The target is the HTH merR-type domain-containing protein from Lachnospiraceae bacterium, possibly one domain of it: MESEYVSIGELVRITNCRYSTLKYYTEEGLLDFEQEEENLTRRFPRERAVGQVNEIQKLKKEGHNIAEIKDILR

The starting binder is a nanobody, numbered here sequentially along the chain: QVQLVESGGGLVQAGGSLTLSCVASGRTSDVYIMGWFRQAPGKEREFVAAILWFFGNTNYADSVKGRFTISRDDAKNTVYLQMNSLKPEETAVYYCAASRELSRDLTPGSVDYWGQGTQVTVSS

Backbone model:
């Protein structure tokens, strides 16, 4: 079996982050995803996406804004 | 809970190349930074390179920038250090390091797990 993928809804359940927060991270380019065709559901590599969310959330708790987080992580 | 095993060390002529590998095992889901330090005889352990595991961003000591490359293979839980144009003063024990802290800097104090080290000897 290749790498397990999850939807954004599954990611909400795994990370306990709100959908709107995960959507924002995705739009800001902070979460990796695959999308085979325009308008198809985005697929997130499970382990990578969970790790990315956890890392972003920890930097937010340390007081970094999104611009600073992007500079640190990207 | 995390074990780090280095390999690839050895003897190389000045100007030569080596690739070090470090395989991580155990509970690795909260390891956010991996990297390399080195320690020459009589000196303090010094930072060489680091990689953010989930984002892939890299950082290097100035002394190795442009000659060393850190990379990862997340399918194998392995980090690599490609060392090119090696100098005799880079003779040291090289240690794989991992941290659960999301600090921007990887320092000896922020490292949670160390490997046992692999000897790199660069002869003139």
């Amino acid at each position: 079996m290749e790498s397990e993928y999850v939807s954004i809804g599954e990611l909400v359940r795994i990370t306990n982050c709100r959908y709107s927060t995960l959507k924002y991270y995705t739009e800001e380019g902070l979460l990796d995803f695959e999308q085979e065709e325009e308008n198809l559901t985005r697929r997130f590599p499970r382990e990578r996406a969970v790790g990315q969310v956890n890392e972003i959330q920890k930097l937010k708790k340390e007081g970094h804004n999104i611009a600073e987080i992007k500079d640190i992580l990207r | 809970q995390v074990q780090l095993v280095e390999s690839g060390g050895g003897l190389v002529q000045a100007g030569g190349s080596l690739t070090l590998s470090c395989v991580a095992s155990g509970r690795t889901s909260d390891v956010y930074i991996m990297g390399w330090f080195r320690q020459a005889p009589g000196k303090e352990r010094e930072f060489v390179a680091a990689i953010l595991w989930f984002f892939g961003n890299t950082n290097y000591a100035d002394s190795v920038k442009g000659r060393f490359t850190i990379s990862r293979d997340d399918a194998k839980n392995t980090v690599y250090l490609q060392m090119n144009s090696l100098k005799p003063e880079e003779t040291a024990v090289y240690y794989c390091a991992a941290s659960r802290e999301l600090s921007r800097d990887l320092t000896p104090g922020s490292v949670d797990y160390w490997g046992q080290g692999t000897q790199v000897t660069v002869s003139s």

Everything below is computed, not measured: the structures are models, and each "tighter" or "looser" reflects how a structure prediction model rated that variant's interface.

The first candidate put tyrosine in place of Phe54 in CDR2. Phe54 lay against the target's Gly51, and its backbone hydrogen-bonded to the target's Gln52. The predicted grip of the Tyr54 variant on the target neither tightened nor loosened, so the starting design remained the reference. Tyr54 kept the backbone bond and also touched the target's Arg48 and Gln52. The likely reason for the tie is that one flat aromatic ring had replaced another.

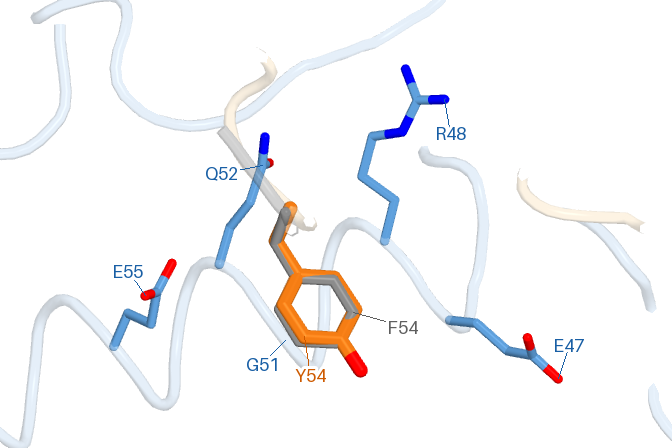
Tyrosine in place of Phe54, with the target's Glu47, Arg48, Gly51, Gln52 and Glu55; the old side chain is gray, the new one orange and the target's residues blue. The close-ups each come from a single predicted structure, whose polar contacts are dashed; the text goes by what most predictions agree on, which may be fewer bonds.

Next came three substitutions at once: asparagine in place of Phe54, threonine in place of Asn57 (also CDR2) and asparagine in place of Ser110 in CDR3. Asn57 made only marginal contact with the target's Leu73 and Arg74, and Ser110 had no steady contact. Flagging this trio: probably far looser than the reference, which stayed put. The model couldn't settle on a reliable placement, so there were no new contacts to read. Losing the aromatic ring at 54 may have contributed, but the trio doesn't separate the three effects.

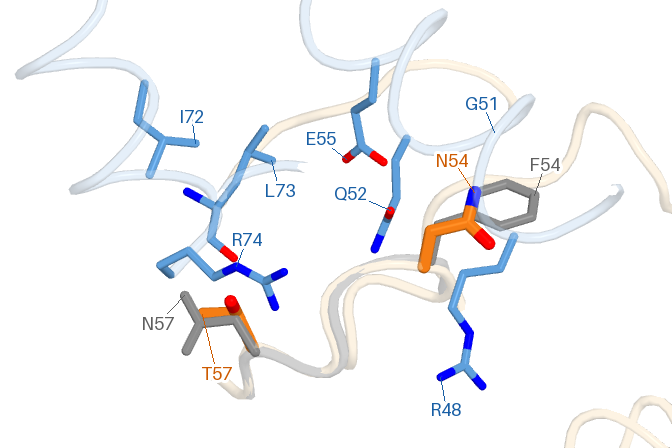
Asparagine in place of Phe54 and threonine in place of Asn57, laid onto the earlier design's pose, with the target's Arg48, Gly51, Gln52, Glu55, Ile72, Leu73 and Arg74.

Another triple followed: leucine in place of Tyr32 (CDR1), methionine in place of Leu52 and valine in place of Phe55 (both CDR2). Tyr32 touched the target's Glu55 and Leu52 its Leu73, while Phe55 spanned Leu30, Gln52, Glu55, Ile56, Leu73 and Arg74. Quick pass on the three together: they seemed to hurt predicted binding badly, and the reference was kept. Again the modelled complex was too uncertain to interpret. Valine is much smaller than phenylalanine, so a gap at 55 is a plausible factor, though not an isolated one.

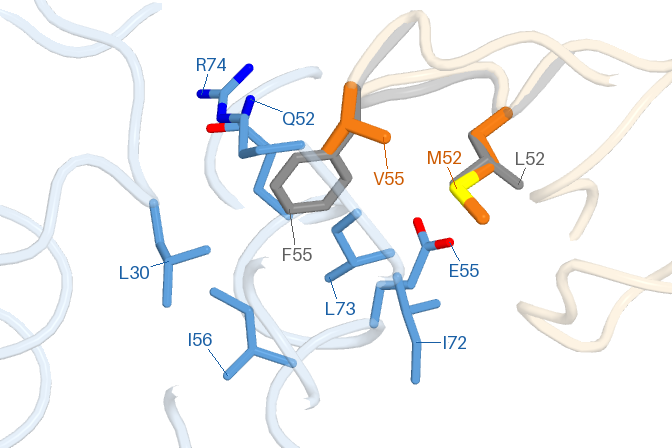
Valine in place of Phe55 and methionine in place of Leu52, laid onto the earlier design's pose, with the target's Leu30, Gln52, Glu55, Ile56, Ile72, Leu73 and Arg74.

The next candidate changed CDR3 alone, with isoleucine in place of Leu102, which rested on the target's Glu55 and Lys58. Introduced into the reference, it produced a predicted gain in binding and became the new reference. Ile102 also reached the target's Leu59, and Arg104 nearby gained a side-chain hydrogen bond to the backbone of the target's Arg74. The two side chains are equally greasy, so the difference may lie in their shape.

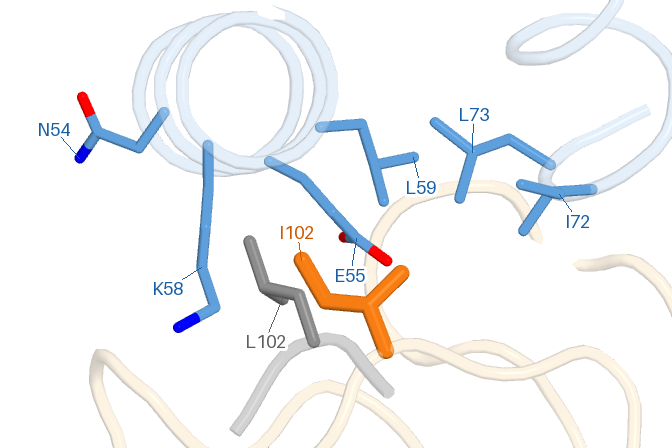
Isoleucine in place of Leu102, with the target's Asn54, Glu55, Lys58, Leu59, Ile72 and Leu73.

On that Ile102 background, leucine replaced Phe54, asparagine replaced Phe55 and lysine replaced Arg104. Both phenylalanines were in close contact with the target, and the Arg104 side chain hydrogen-bonded to the backbone of the target's Asp71 and Arg74. The predicted grip of this variant loosened greatly, and the reference was unchanged. No dependable pose emerged. Giving up two aromatic rings probably cost something, but lysine's share can't be told apart.

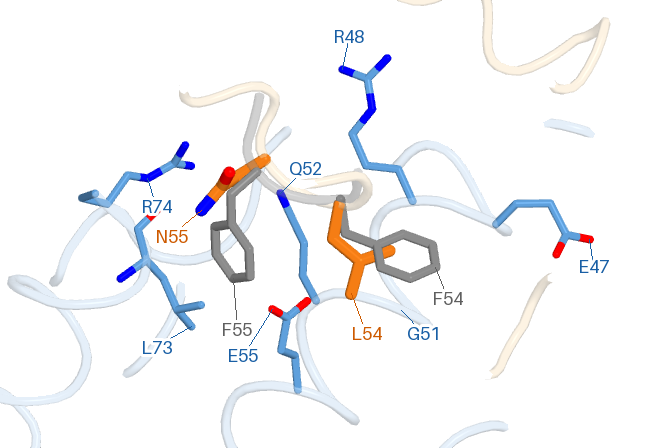
Asparagine in place of Phe55 and leucine in place of Phe54, laid onto the earlier design's pose, with the target's Glu47, Arg48, Gly51, Gln52, Glu55, Leu73 and Arg74.

Arginine then took the place of Ile33 in CDR1, a residue with no steady target contact. Flagging this one: probably looser than the reference, which was retained. Arg33 did form a salt bridge with the target's Glu55, as opposite charges should, but Phe55 lost its backbone hydrogen bond to the target's Arg74. My inference is that the large charged side chain disturbed its surroundings more than the salt bridge repaid.

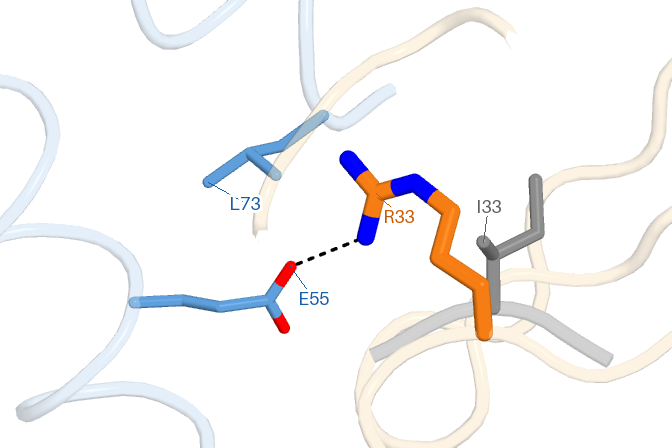
Arginine in place of Ile33, with the target's Glu55 and Leu73.

Tyrosine in place of Phe54 was tried again, now beside Ile102. Phe54 was touching the target's Arg48, Gly51 and Gln52, with its backbone bonded to Gln52. Quick pass: the substitution seemed neutral for predicted binding, and Phe54 stayed in the reference. Tyr54 kept everything except the contact with Arg48. As before, the shared aromatic ring probably explains the tie.

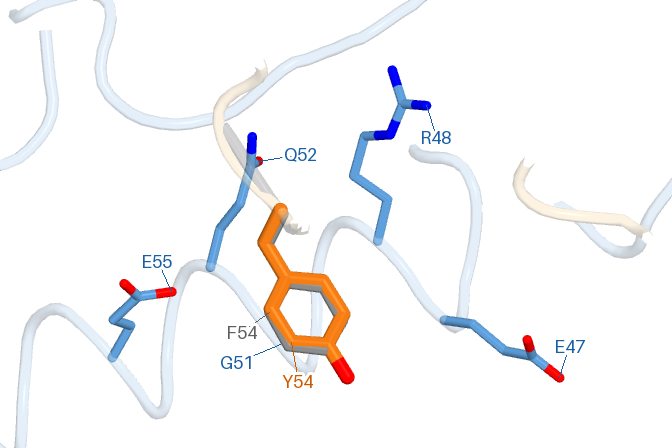
Tyrosine in place of Phe54 on the Ile102 background, with the target's Glu47, Arg48, Gly51, Gln52 and Glu55.

The same tyrosine then came with two partners: threonine in place of Asn57, and arginine in place of Glu101 in CDR3. The Asn57 side chain hydrogen-bonded to the backbone of the target's Leu73 and Arg74; Glu101 had no steady contact. Introduced into the reference, the trio produced a predicted gain in binding, and all three were carried forward. Tyr54 matched the old phenylalanine's contacts, Thr57 kept only the bond to Leu73, and Arg101 touched nothing steadily. The contacts don't explain the gain. Tyr54 had been neutral alone, so the benefit may come from Thr57, Arg101 or the combination.

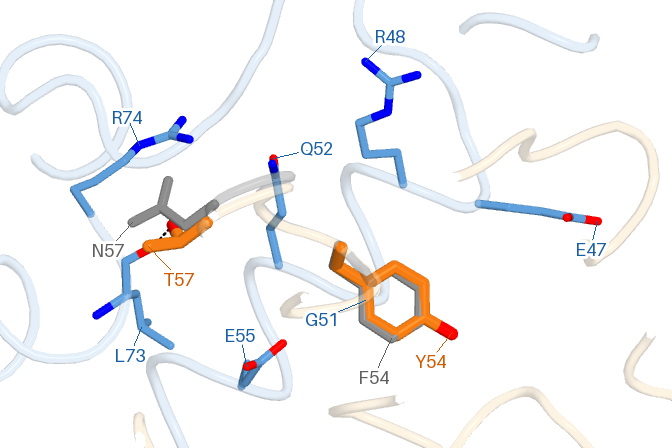
Tyrosine in place of Phe54 and threonine in place of Asn57, with the target's Glu47, Arg48, Gly51, Gln52, Glu55, Leu73 and Arg74.

Methionine in place of Tyr54 came next; that tyrosine touched the target's Arg48, Gly51 and Gln52. The predicted grip of the Met54 variant loosened greatly, so Tyr54 stayed. Met54 kept the backbone bond to Gln52 and met Gly51 and Glu55, but no longer touched the side chains of Arg48 or Gln52. A flexible, non-aromatic chain is probably a poor substitute for a flat ring here.

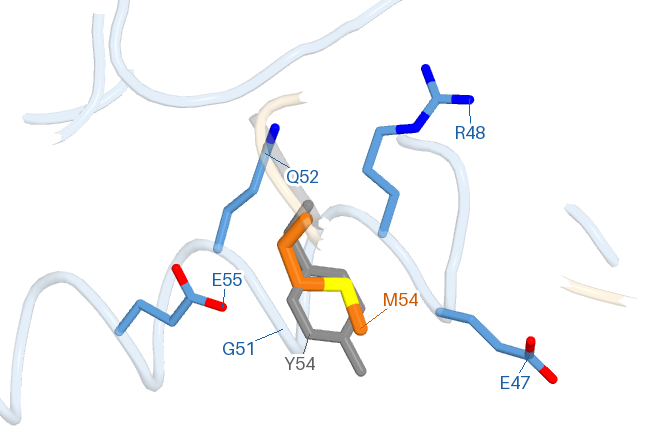
Methionine in place of Tyr54, with the target's Glu47, Arg48, Gly51, Gln52 and Glu55.

Then tryptophan replaced Phe55, leucine replaced Thr57 and valine replaced Ile102. These were the broad CDR2 contact, the side-chain bond to Leu73's backbone, and the CDR3 contact with Glu55, Lys58 and Leu59. Flagging the set: probably far looser than the reference, which held. Trp55 hydrogen-bonded to the target's Glu55 but lost the backbone bond to Arg74, Leu57 made only fleeting contact, and Val102 kept its neighbors. Leucine cannot make Thr57's side-chain hydrogen bond, a likely part of the loss, though not a proven one.

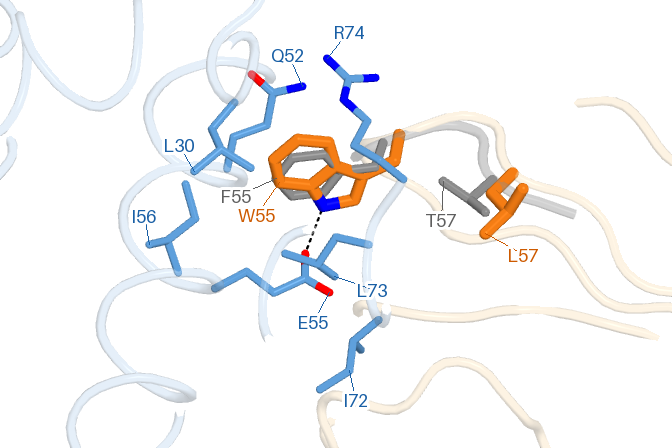
Tryptophan in place of Phe55 and leucine in place of Thr57, with the target's Leu30, Gln52, Glu55, Ile56, Ile72, Leu73 and Arg74.

Leucine in place of Ile102 reversed the earlier CDR3 substitution at a spot touching the target's Glu55, Lys58 and Leu59. Quick pass: it seemed to hurt predicted binding, so Ile102 was kept. Leu102 touched the same three residues, but Arg104 lost its hydrogen bond to the backbone of the target's Ile72. As before, side-chain shape may be what separates these two.

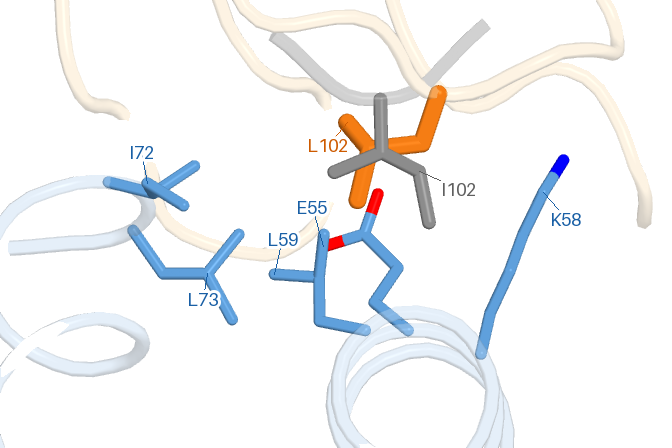
Leucine in place of Ile102, with the target's Glu55, Lys58, Leu59, Ile72 and Leu73.

Isoleucine then replaced Ser103 in CDR3, which only grazed the target's Ile72. Introduced into the reference, it produced no net change in predicted binding, and Ser103 remained. Ile103 had no steady contact at all. With so little at stake there, a tie is unsurprising.

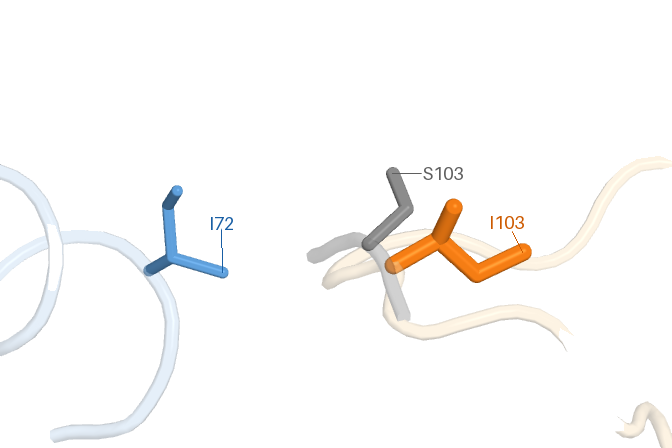
Isoleucine in place of Ser103, with the target's Ile72.

Another triple put valine in place of Leu52, tyrosine in place of Phe55 and leucine in place of Ile102. Leu52 rested on the target's Leu73; the other two held their usual contacts. The predicted grip of this variant loosened greatly, leaving the reference as it was. Val52 made only slight contact, Leu102 lost Lys58, and Tyr55 hydrogen-bonded to Leu30's backbone but lost Ile56 and the backbone bond to Arg74. Leucine at 102 had already looked worse alone, though by less, so the other two probably added to the damage.

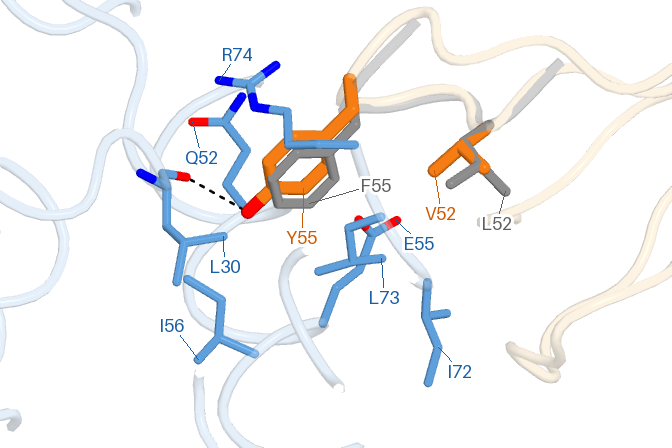
Tyrosine in place of Phe55 and valine in place of Leu52, with the target's Leu30, Gln52, Glu55, Ile56, Ile72, Leu73 and Arg74.

Next, leucine replaced Tyr32, isoleucine replaced Phe55 and arginine replaced Ser103. Tyr32 touched the target's Glu55, Phe55 covered its wide patch, and Ser103 barely met Ile72. Flagging the trio: probably far looser than the reference, which was not replaced. The model gave no trustworthy arrangement, so this candidate alone cannot assign blame.

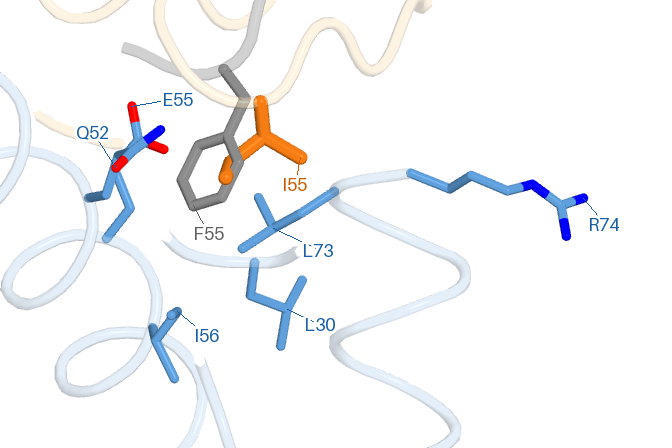
Isoleucine in place of Phe55, with the target's Leu30, Gln52, Glu55, Ile56, Leu73 and Arg74.

Valine in place of Tyr32 tested that CDR1 position by itself. Quick pass: it seemed neutral for predicted binding, and Tyr32 was kept. Val32 still touched the target's Glu55, yet Phe55 lost Leu30, and Ile102 lost Lys58 and Leu59. Those losses would suggest a weaker interface, so the contacts don't explain the tie.

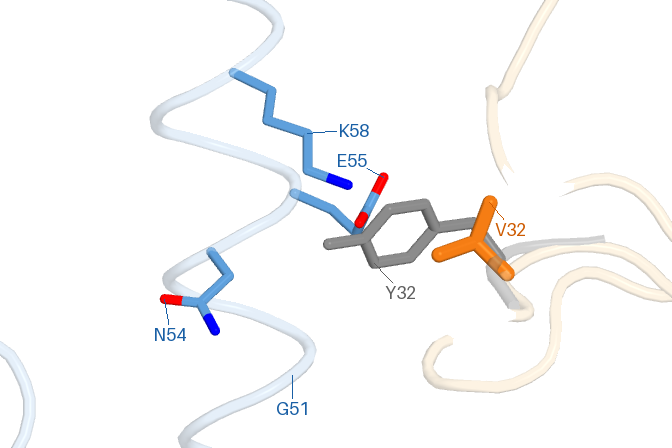
Valine in place of Tyr32, with the target's Gly51, Asn54, Glu55 and Lys58.

Isoleucine in place of Phe55 was then tried alone. Introduced into the reference, it produced a large predicted loss in binding, and Phe55 stayed. Ile55 still met the target's Leu30, Gln52, Leu73 and Arg74, but lost Glu55, Ile56 and the backbone bond to Arg74. The smaller, non-aromatic side chain probably could not fill the same space.

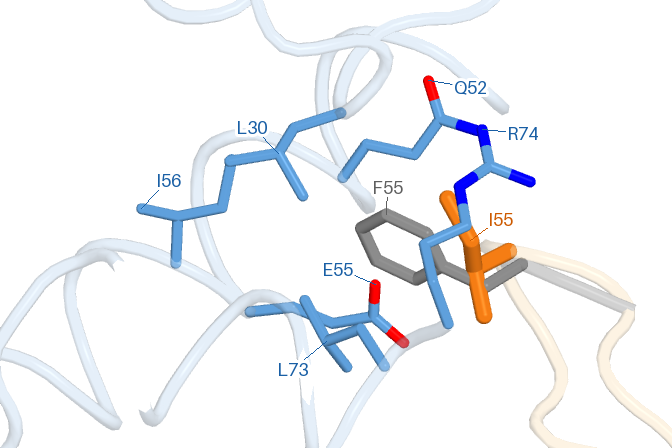
Isoleucine in place of Phe55 as a single change, with the target's Leu30, Gln52, Glu55, Ile56, Leu73 and Arg74.

Back in CDR3, serine replaced Ile102, which lay against the target's Glu55, Lys58 and Leu59. The predicted grip of the Ser102 variant tightened, and it became the new reference. Ser102 gave up Lys58 but hydrogen-bonded to Glu55 while still touching Leu59. A small polar group beside a charged residue is a plausible reason.

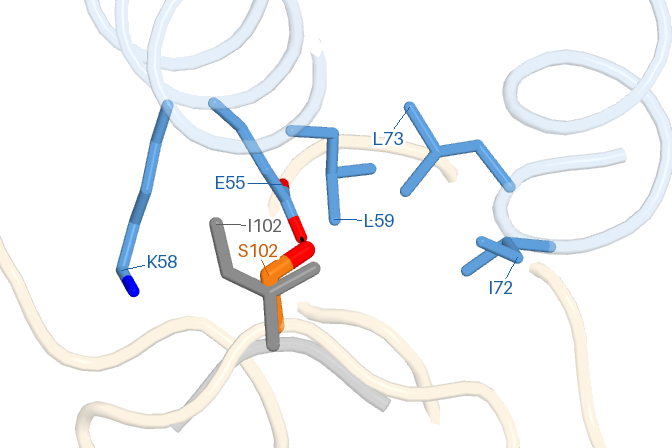
Serine in place of Ile102, with the target's Glu55, Lys58, Leu59, Ile72 and Leu73.

Phenylalanine in place of Tyr54 then revisited the ring touching the target's Arg48, Gly51 and Gln52. Flagging this one: probably indistinguishable from the reference, so Tyr54 was kept. Phe54 reproduced every contact, including the backbone bond to Gln52. The tyrosine hydroxyl probably adds little here.

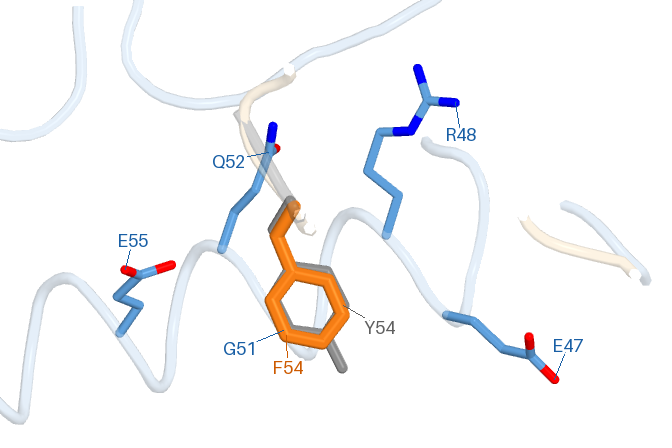
Phenylalanine in place of Tyr54, with the target's Glu47, Arg48, Gly51, Gln52 and Glu55.

The last candidate combined phenylalanine in place of Tyr54, leucine in place of Phe55 and serine in place of Thr57, whose side chain bonded to the backbone of the target's Leu73. Quick pass: together they seemed to hurt predicted binding badly, and the reference stood. No reliable pose came out. Phenylalanine at 54 had just proved neutral, so suspicion falls on Leu55, Ser57 or both; losing the ring at 55 is the likelier culprit.

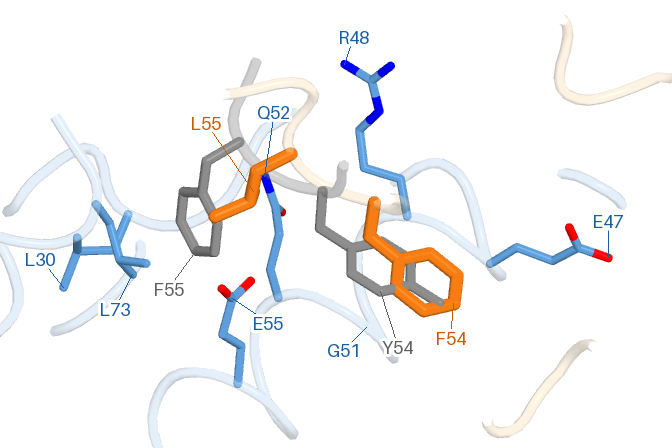
Leucine in place of Phe55 and phenylalanine in place of Tyr54, laid onto the earlier design's pose, with the target's Leu30, Glu47, Arg48, Gly51, Gln52, Glu55 and Leu73.

The overall best was therefore the Ser102 candidate, which also carries Tyr54, Thr57 and Arg101 and is predicted to bind far better than the start: QVQLVESGGGLVQAGGSLTLSCVASGRTSDVYIMGWFRQAPGKEREFVAAILWYFGTTNYADSVKGRFTISRDDAKNTVYLQMNSLKPEETAVYYCAASRRSSRDLTPGSVDYWGQGTQVTVSS

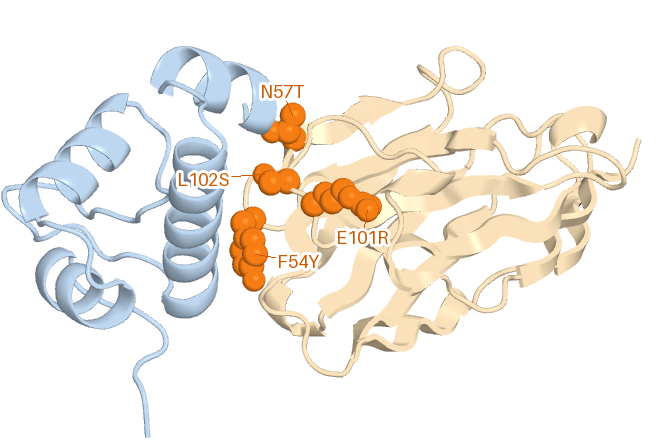
The whole final complex, target pale blue and binder pale orange, with the side chains that differ from the start as orange spheres.

So what does this target want? The predictions favor phenylalanine at 55 above all, spread over the target's Leu30, Gln52, Glu55, Ile56, Leu73 and Arg74. Isoleucine failed there alone, and every other replacement failed in company. Position 54 wants an aromatic ring against Arg48, Gly51 and Gln52: phenylalanine and tyrosine were interchangeable, methionine was much worse. At 102, serine beside Glu55 looked best, then isoleucine, then leucine; valine was tried only in a losing trio.

The rest is less certain. Threonine at 57 and arginine at 101 arrived together, so their separate value is unknown. Keeping Leu52 and Arg104 is prudent, since they were changed only within losing sets. Tyr32 tolerated valine, and Ser103 tolerated isoleucine. Asp74, which forms a salt bridge with the target's Arg48, was never varied. Avoid shrinking the side chain at 55, losing the ring at 54, or putting arginine at 33 just to pair with Glu55.